User: The target is the Antitoxin Xre/MbcA/ParS-like toxin-binding domain-containing protein.

Target sequence: MIKLPEELKDLSNSYLGESAWNRFVSNLYSCNATTDELCNIGIPKDMAKAIICKVGPVEHSRRWLGTNIPALSNYKPMEILKNYQDGERVIRAVLMRMP

Starting minibinder: MKLSEELVKALLREGMKQFKEFVKFYAEKGDKESLKELIIHGELRFKKLFQAEPDVYKEEEQEFWELMKEAKKKL

Structure prediction before any mutation:
Amino acid sequence: MIKLPEELKDLSNSYLGESAWNRFVSNLYSCNATTDELCNIGIPKDMAKAIICKVGPVEHSRRWLGTNIPALSNYKPMEILKNYQDGERVIRAVLMRMP
Amino acid sequence: MKLSEELVKALLREGMKQFKEFVKFYAEKGDKESLKELIIHGELRFKKLFQAEPDVYKEEEQEFWELMKEAKKKL
């Protein structure tokens, strides 16, 4: 894995920790779509639940994972998860902070 | 740690984009239960951010309340 880009360090440093993440996931308001297809491409189950609840059903979530996102300094979420140290912290932080 | 205003605005806009897509999705499916929960949780989460810095995100807040009004019409 490669060192996290400087542009993403503020998001990484804003991550509130595992307890806050677990509480956020347990409180997701709707989780009625399956996570299996996201898990099959390497997304952890808890994160897949959060993505589906915040971004949309699997088709929308797959598109989001492969899209350059302005809030991620135009990095792709999947790119951040696969390539960079602390990438999981960054994506967790974004999912928790997206209203 | 505080995020920059530009980053917070970008997160706001991404959240509003996804909120709008979700409203369309549930309204088209006729899934009023999911739409109701989306509206309740969306209002709480967006309101919390607007209340933390009320003068900074006025344009975004106005856009969100218009999105919320349209979403409620679909219930």
């Amino acid at each position: 894995m490669i060192k996290l880009p400087e542009e993403l360090k503020d998001l990484s440093n804003s991550y509130l920790g595992e307890s806050a993440w677990n509480r956020f996931v347990s409180n997701l308001y709707s989780c009625n779509a399956t996570t299996d297809e996201l898990c099959n491409i390497g997304i952890p189950k808890d994160m897949a639940k959060a993505i589906i609840c915040k971004v949309g059903p699997v088709e929308h979530s797959r598109r989001w994972l492969g899209t350059n996102i302005p809030a991620l300094s135009n990095y792709k979420p999947m790119e951040i998860l696969k390539n960079y140290q602390d990438g999981e912290r960054v994506i967790r932080a974004v999912l928790m902070r997206m209203p | 740690m505080k995020l920059s205003e530009e980053l917070v605005k970008a997160l706001l806009r991404e959240g509003m984009k996804q909120f709008k897509e979700f409203v369309k999705f549930y309204a088209e499916k006729g899934d009023k239960e999911s739409l109701k929960e989306l509206i309740i949780h969306g209002e709480l989460r967006f309101k919390k951010l607007f209340q933390a810095e009320p003068d900074v995100y006025k344009e975004e807040e106005q856009e969100f309340w218009e999105l919320m009004k349209e979403a409620k019409k679909k219930l």

All structures and binding outcomes discussed here are computed predictions, not measurements.

The first candidate is L3K. True or false: it and the starting design are predicted to bind about equally?

Expert: False; it is predicted to bind worse. The binder's loop residue L3 rests against target D10, L11, S14 and R97. Lysine trades that packing for a salt bridge to D10. Binder L12 gains target P99, but binder M1 and E14 lose target N13 and M98, respectively. The charge pair apparently cannot repay the lost packing, so the start remains the running best.

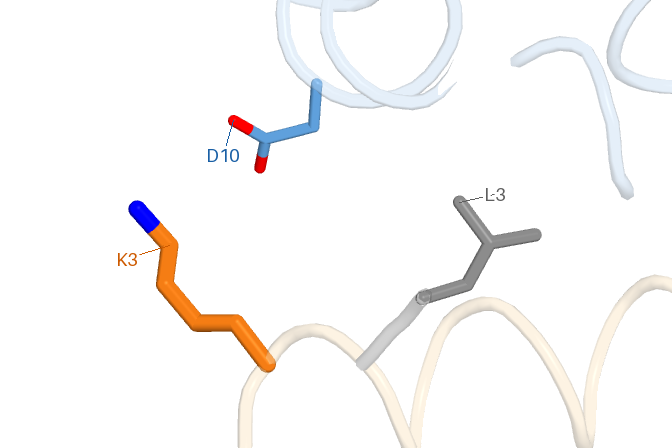
L3K beside target D10, with the old binder overlaid on the new pose; the old side chain is gray, the new orange and target residues blue. The close-ups each come from a single predicted structure, whose polar contacts are dashed; some don't hold up in repeat predictions, and the text doesn't count them.

User: Is the candidate with E14F and Y26F predicted to bind more strongly?

Expert: No, far more weakly in the prediction, with no reliable bound arrangement. In helix 1, binder E14 hydrogen-bonds to target W64 and lies against I69 and M98, while binder Y26 has no lasting target contact. Phenylalanine cannot form that hydrogen bond, a plausible cause, though the two swaps are not separated.

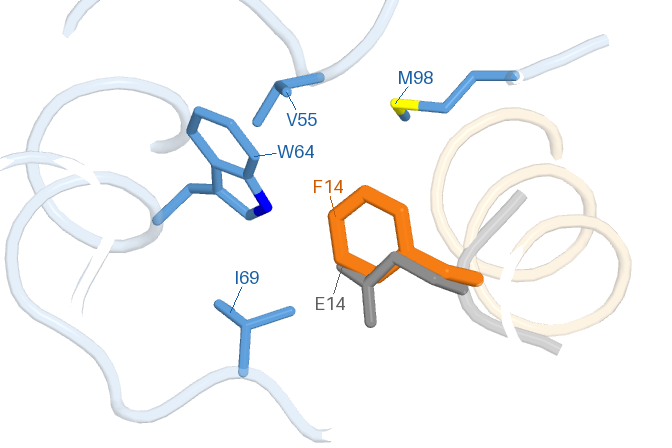
E14F with target V55, W64, I69 and M98.

User: With E37M, is predicted binding tightened or loosened?

Expert: Seemingly neither. Binder E37, in helix 2, leans on target Y29, whereas methionine finds no stable partner. That contact seems to contribute little, and the swap is not kept.

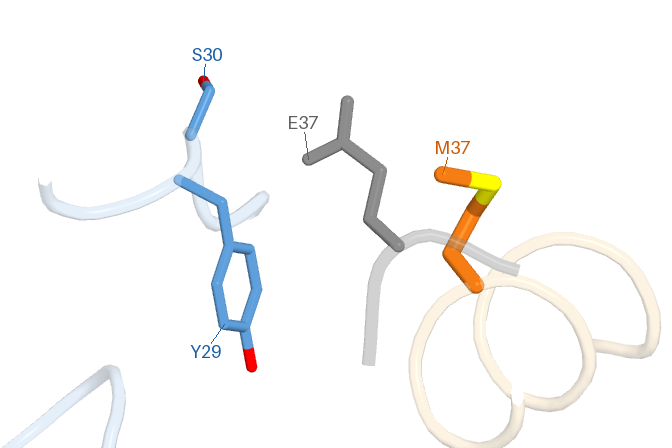
E37M near target Y29 and S30.

User: I claim that L12Y with E14Y leaves predicted binding about the same. True or false?

Expert: False; predicted binding is far worse, and the candidate cannot be placed with confidence. Binder L12, in helix 1, only grazes target P99, but replacing binder E14 again removes the carboxylate that bonds to target W64. An aromatic ring may fit poorly there, although L12Y could share the blame.

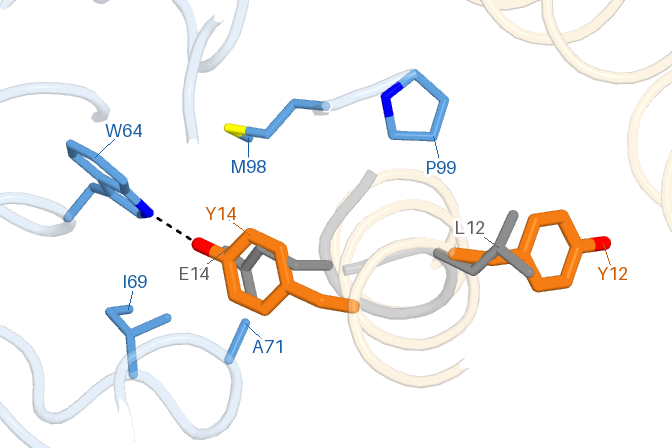
E14Y and L12Y with target W64, I69, A71, M98 and P99.

User: Is R45S expected to bind more strongly?

Expert: Yes, it is expected to bind far more strongly. Binder R45, in helix 2, touches target P99 but holds its positive charge close to target K54. Small, neutral serine keeps the P99 contact and probably relieves the repulsion. Binder L49 also reaches P99 now. The gain comes even though binder L3 loses target D10 and binder L11 loses target V94 and R97. This candidate becomes the running best.

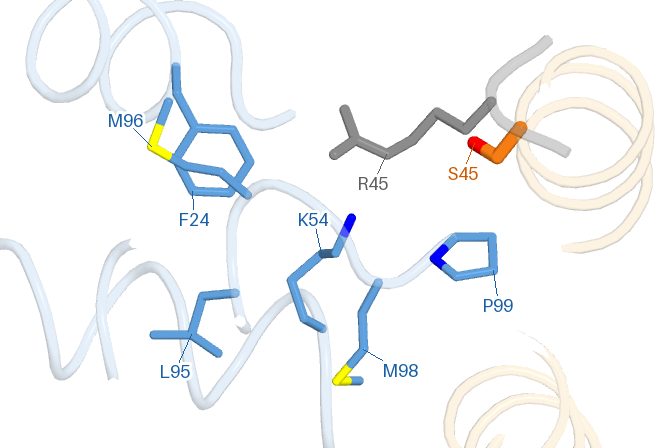
R45S among target F24, K54, L95, M96, M98 and P99.

User: Does adding H41N and L49I tighten or loosen modelled binding?

Expert: It tightens it, by the look of the prediction. Both swaps are in helix 2. Binder H41 sits against target Y29, which asparagine only brushes in this candidate, while binder I49 keeps leucine's contact with target P99. Isoleucine may suit the proline ring better, but the contacts do not show which swap helps. Both join R45S in the running best.

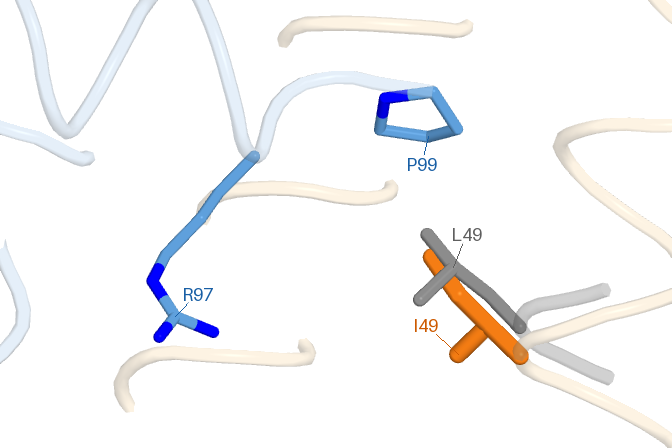
L49I beside target R97 and P99.

User: True or false: E60M and the running best have about equal predicted affinity?

Expert: False; the predicted affinity is lower. Neither side chain at this helix 3 position steadily touches the target. Elsewhere, binder L3 gains target D10 and L11, and binder L11 gains target V94, while binder E14 loses target M98 and binder F46 loses target P99. The effect looks indirect, perhaps a shift in how the binder sits. E60 stays.

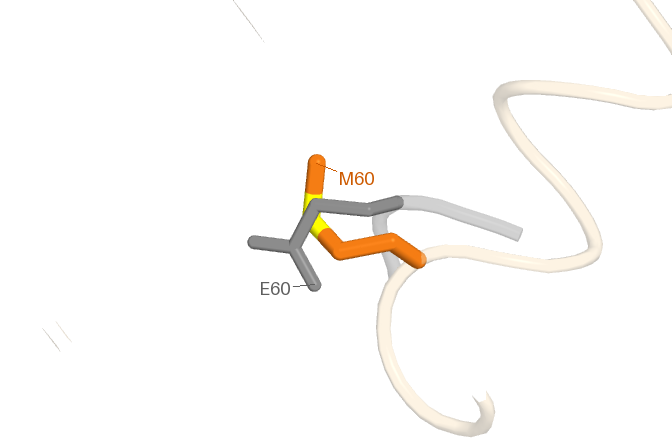
E60M, with the old binder overlaid on the new pose and no target residue close enough to draw.

User: Do L3A and E21D together give stronger predicted binding?

Expert: No, it is predicted to be far weaker. Binder L3 reaches target R97, but the short alanine holds no contact, and binder L7 loses target A71. In helix 1, binder D21 meets target H60 just as E21 does. The lost contacts suggest trouble near the binder's N-terminus, without isolating either swap.

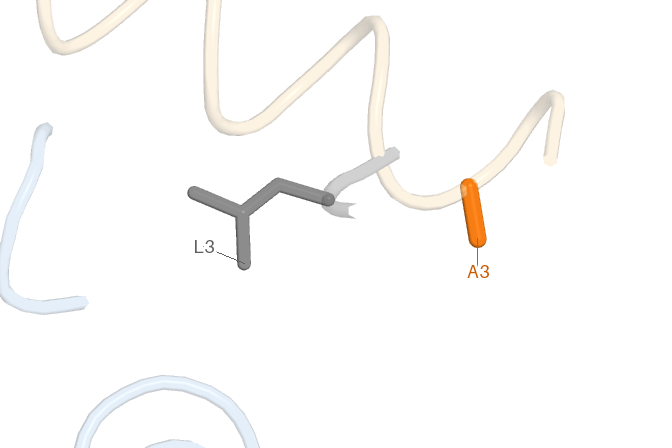
L3A, with the old binder overlaid on the new pose and no target residue within drawing range.

User: With E21L alone, does computed binding tighten or loosen?

Expert: Apparently neither. Leucine lies against target H60 as glutamate does, suggesting that this contact needs no negative charge. The running best keeps E21.

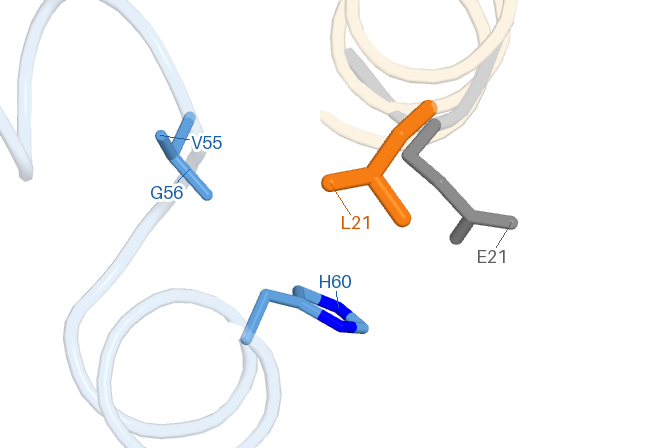
E21L with target V55, G56 and H60.

User: My claim is that L11H with N41T matches the running best in predicted binding. Does it hold?

Expert: No; predicted binding is far worse, and no trustworthy pose emerges. In the running best, binder L11 on helix 1 nestles against target A71 and R97, while binder N41 skims target Y29. Polar histidine may be a poor substitute for leucine's hydrophobic packing, though N41T may contribute too.

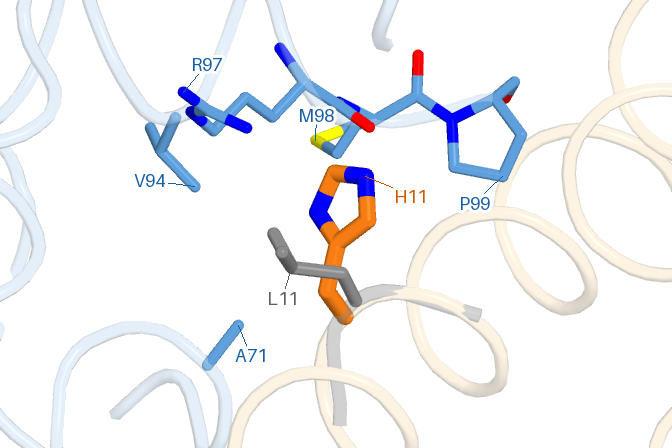
L11H overlaid on the earlier design's pose, with target A71, V94, R97, M98 and P99.

User: Is M1D with F22W predicted to bind more strongly?

Expert: No, more weakly, according to the prediction. The binder's loop residue M1 lies against target D10 and N13, whereas aspartate merely brushes target R97, perhaps repelled by D10. In helix 1, binder F22 covers target C53, K54, V55 and G56. Tryptophan shifts to V55, G56 and P57 and hydrogen-bonds to the V55 backbone. Despite that new bond, the pair falls short and is dropped.

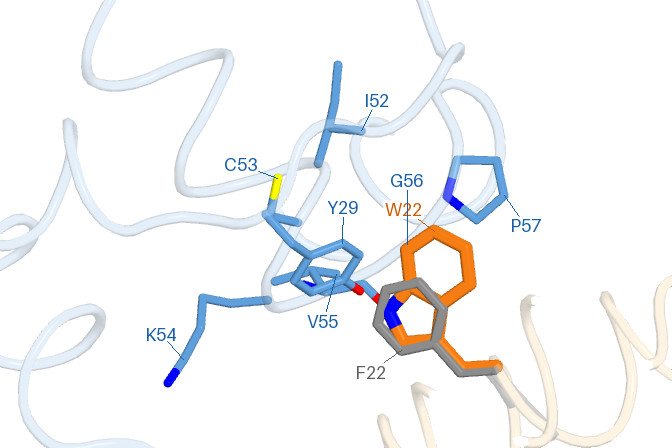
F22W with target Y29 and the stretch from I52 to P57.

User: With A10W and E37W, is the predicted hold tighter or looser?

Expert: Much looser in the prediction, with no dependable placement. Binder A10, in helix 1, sits against target A71, and binder E37 touches target Y29. Tryptophan may be too large for alanine's spot. Position 37 tolerates methionine, but that does not clear the bulkier E37W.

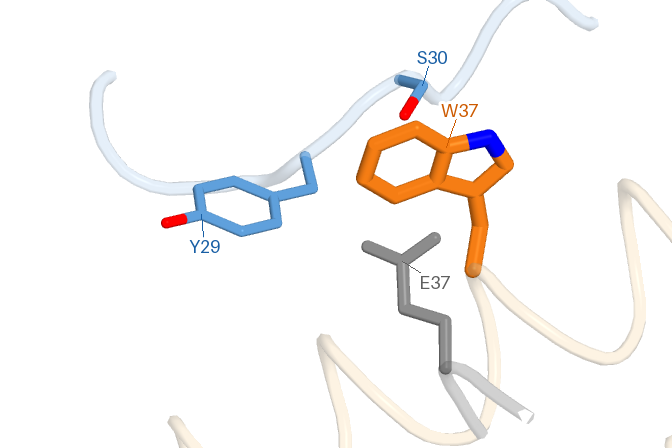
E37W near target Y29 and S30.

User: True or false: E14P with E37N is predicted to bind about as well as the running best?

Expert: False; it is predicted to bind far worse, and its bound position is uncertain. Proline cannot reproduce binder E14's hydrogen bond to target W64, and it may distort helix 1 where it meets target I69 and M98. E37N alters a contact with target Y29 that seems dispensable, making E14P the likelier, though unproven, cause.

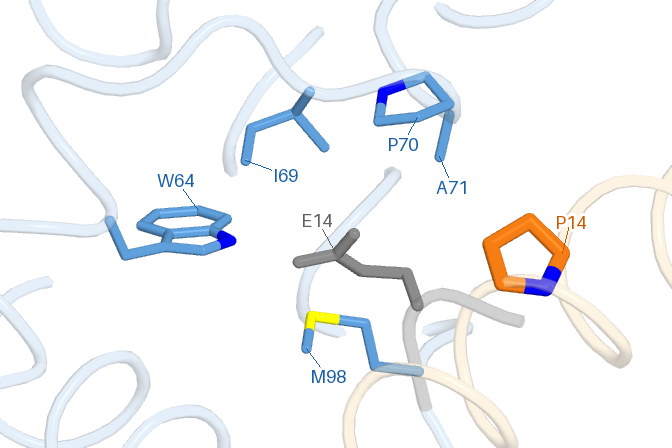
E14P with target W64, I69, P70, A71 and M98.

User: Does L44R strengthen predicted binding?

Expert: No, it appears comparable. Neither leucine nor arginine at this helix 2 position keeps a target contact, which may be why a positive charge is tolerated right next to binder position 45. L44 stays.

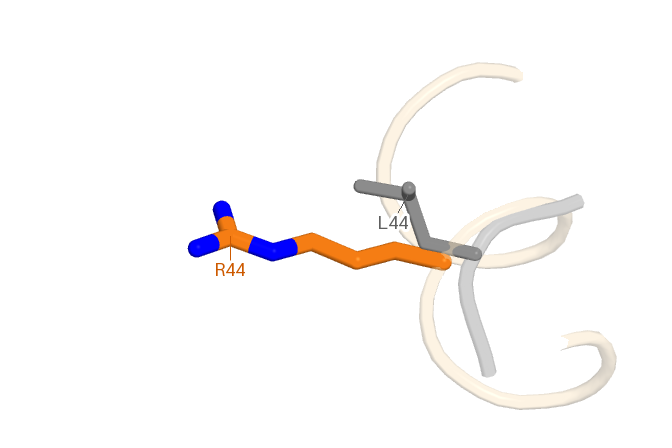
L44R, with no target residue near enough to show.

User: Do L3Q and F46K tighten or loosen modelled binding?

Expert: They loosen it greatly in the model, leaving no convincing complex. Binder L3 contacts target R97, and binder F46, in helix 2, rests on target P99. Both swaps replace hydrophobic contacts with polar side chains, and either could be responsible.

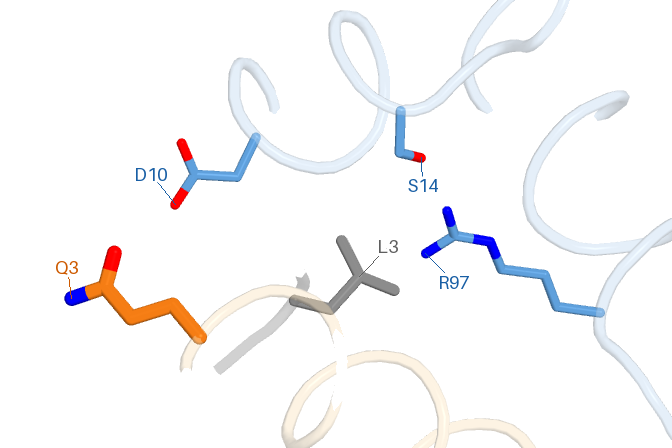
L3Q with target D10, S14 and R97.

User: I claim that F22I and the running best have similar predicted affinity. True or false?

Expert: True, they are predicted to bind about equally. Isoleucine keeps target V55 and G56 but gives up C53 and K54, while binder F25 gains target H60. A hydrophobic side chain without a ring seems sufficient here. The running best retains F22.

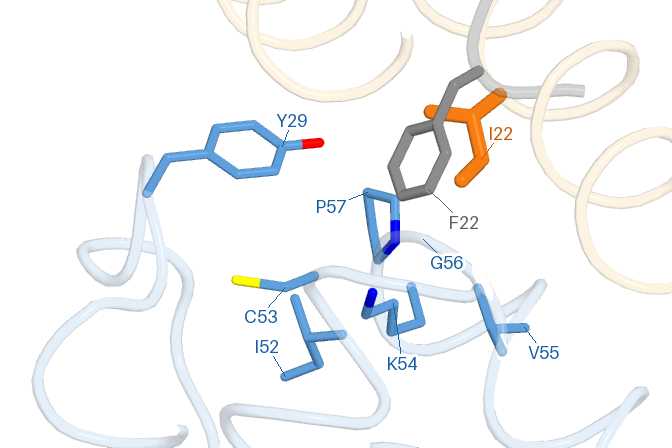
F22I with target Y29 and residues I52 through P57.

User: Is L7I expected to bind more strongly?

Expert: No, it is expected to bind far more weakly. Binder L7, in helix 1, fits against target L11 and A71. Isoleucine loses A71 and only grazes target D10 and L11, although binder L3 picks up both. The two side chains are the same size, so shape is the likely issue: isoleucine branches closer to the backbone and is also less favorable in a helix.

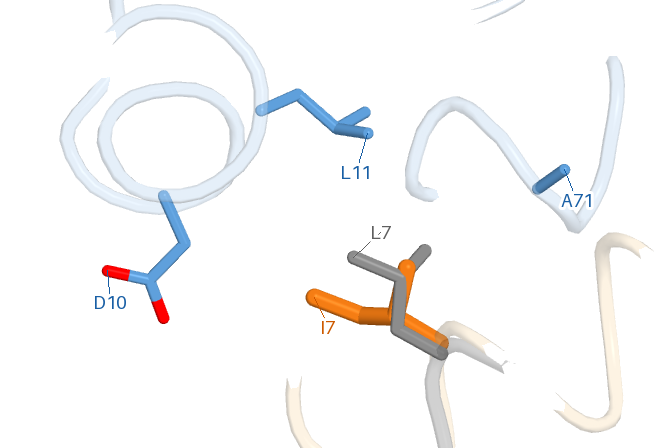
L7I with target D10, L11 and A71.

User: With Q18R and F25Y, is predicted binding tightened or loosened?

Expert: Tightened, by the look of it. Both swaps lie in helix 1. Binder Q18 touches target V55 and hydrogen-bonds to target H60; arginine keeps only the V55 contact. Binder Y25 rests on target P57, as F25 does. These contacts do not explain the gain, and neither swap can be credited alone. Both enter the running best.

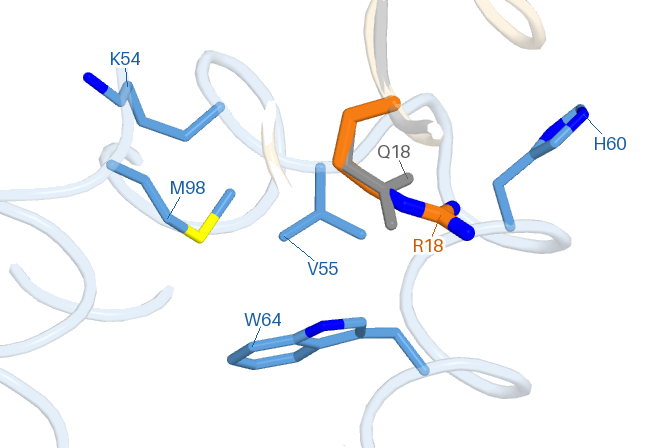
Q18R with target K54, V55, H60, W64 and M98.

User: True or false: E37R with A52N leaves predicted binding about unchanged?

Expert: False; predicted binding is worse. Binder E37 now only skims target Y29 and S30. Arginine settles against Y29, while binder N41 loses it, possibly through competition. Binder R18 gains target M98, but binder L11 loses target R97. Position 52, in the binder's helix 2, has no steady target contact either way, though an indirect effect is possible. Neither swap is kept.

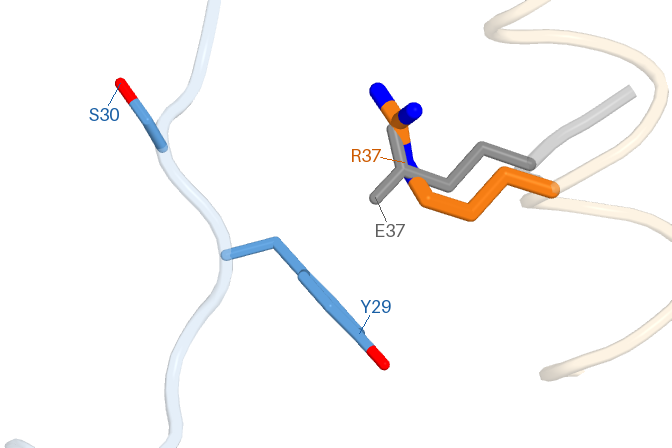
E37R beside target Y29 and S30.

User: Which design is best overall, and what does this target want from a binder?

Expert: The best carries Q18R, F25Y, H41N, R45S and L49I. It is predicted to bind far better than the start, with a confidently modelled interface.

Final sequence: MKLSEELVKALLREGMKRFKEFVKYYAEKGDKESLKELIINGELSFKKIFQAEPDVYKEEEQEFWELMKEAKKKL

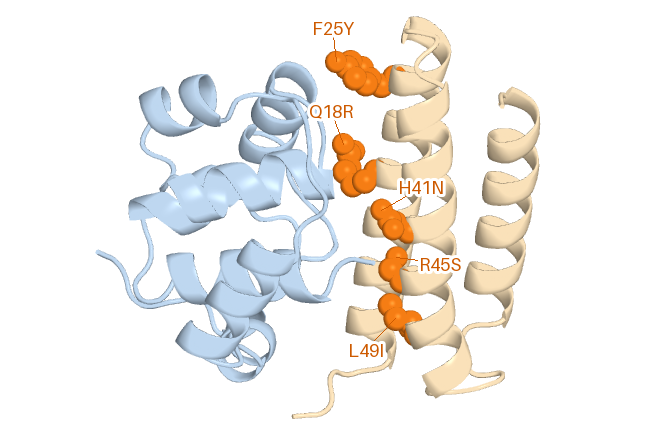
The whole final complex, with the target pale blue, the binder pale orange and side chains that differ from the start as orange spheres.

The predictions favor an interface carried by helices 1 and 2, with help from the N-terminal loop. Near that loop they favor leucines: binder L3 on target R97, binder L7 on target L11 and A71, and binder L11 on target A71 and R97. They also favor keeping the binder's small A10, and its E14 as a hydrogen-bond acceptor for target W64, although the evidence at positions 10, 11 and 14 comes only from paired swaps. Further along helix 1, binder position 22 suits phenylalanine or isoleucine over target V55 and G56, and binder R18 and Y25 are favored as a pair, on target V55 and P57.

On helix 2, the clearest preference is for small, neutral serine over arginine at position 45, where arginine approaches target K54. Binder S45 and the hydrophobic F46 and I49 gather around target P99, while binder N41 hydrogen-bonds to target Y29 in the final model. Binder positions 21, 37 and 44 each tolerate a change in chemistry.

The predictions argue against positive charge at binder position 45, rings or proline at 14, short or polar replacements for the interface leucines, and isoleucine at 7. Even a position away from the target, such as binder E60, should not be assumed free to change.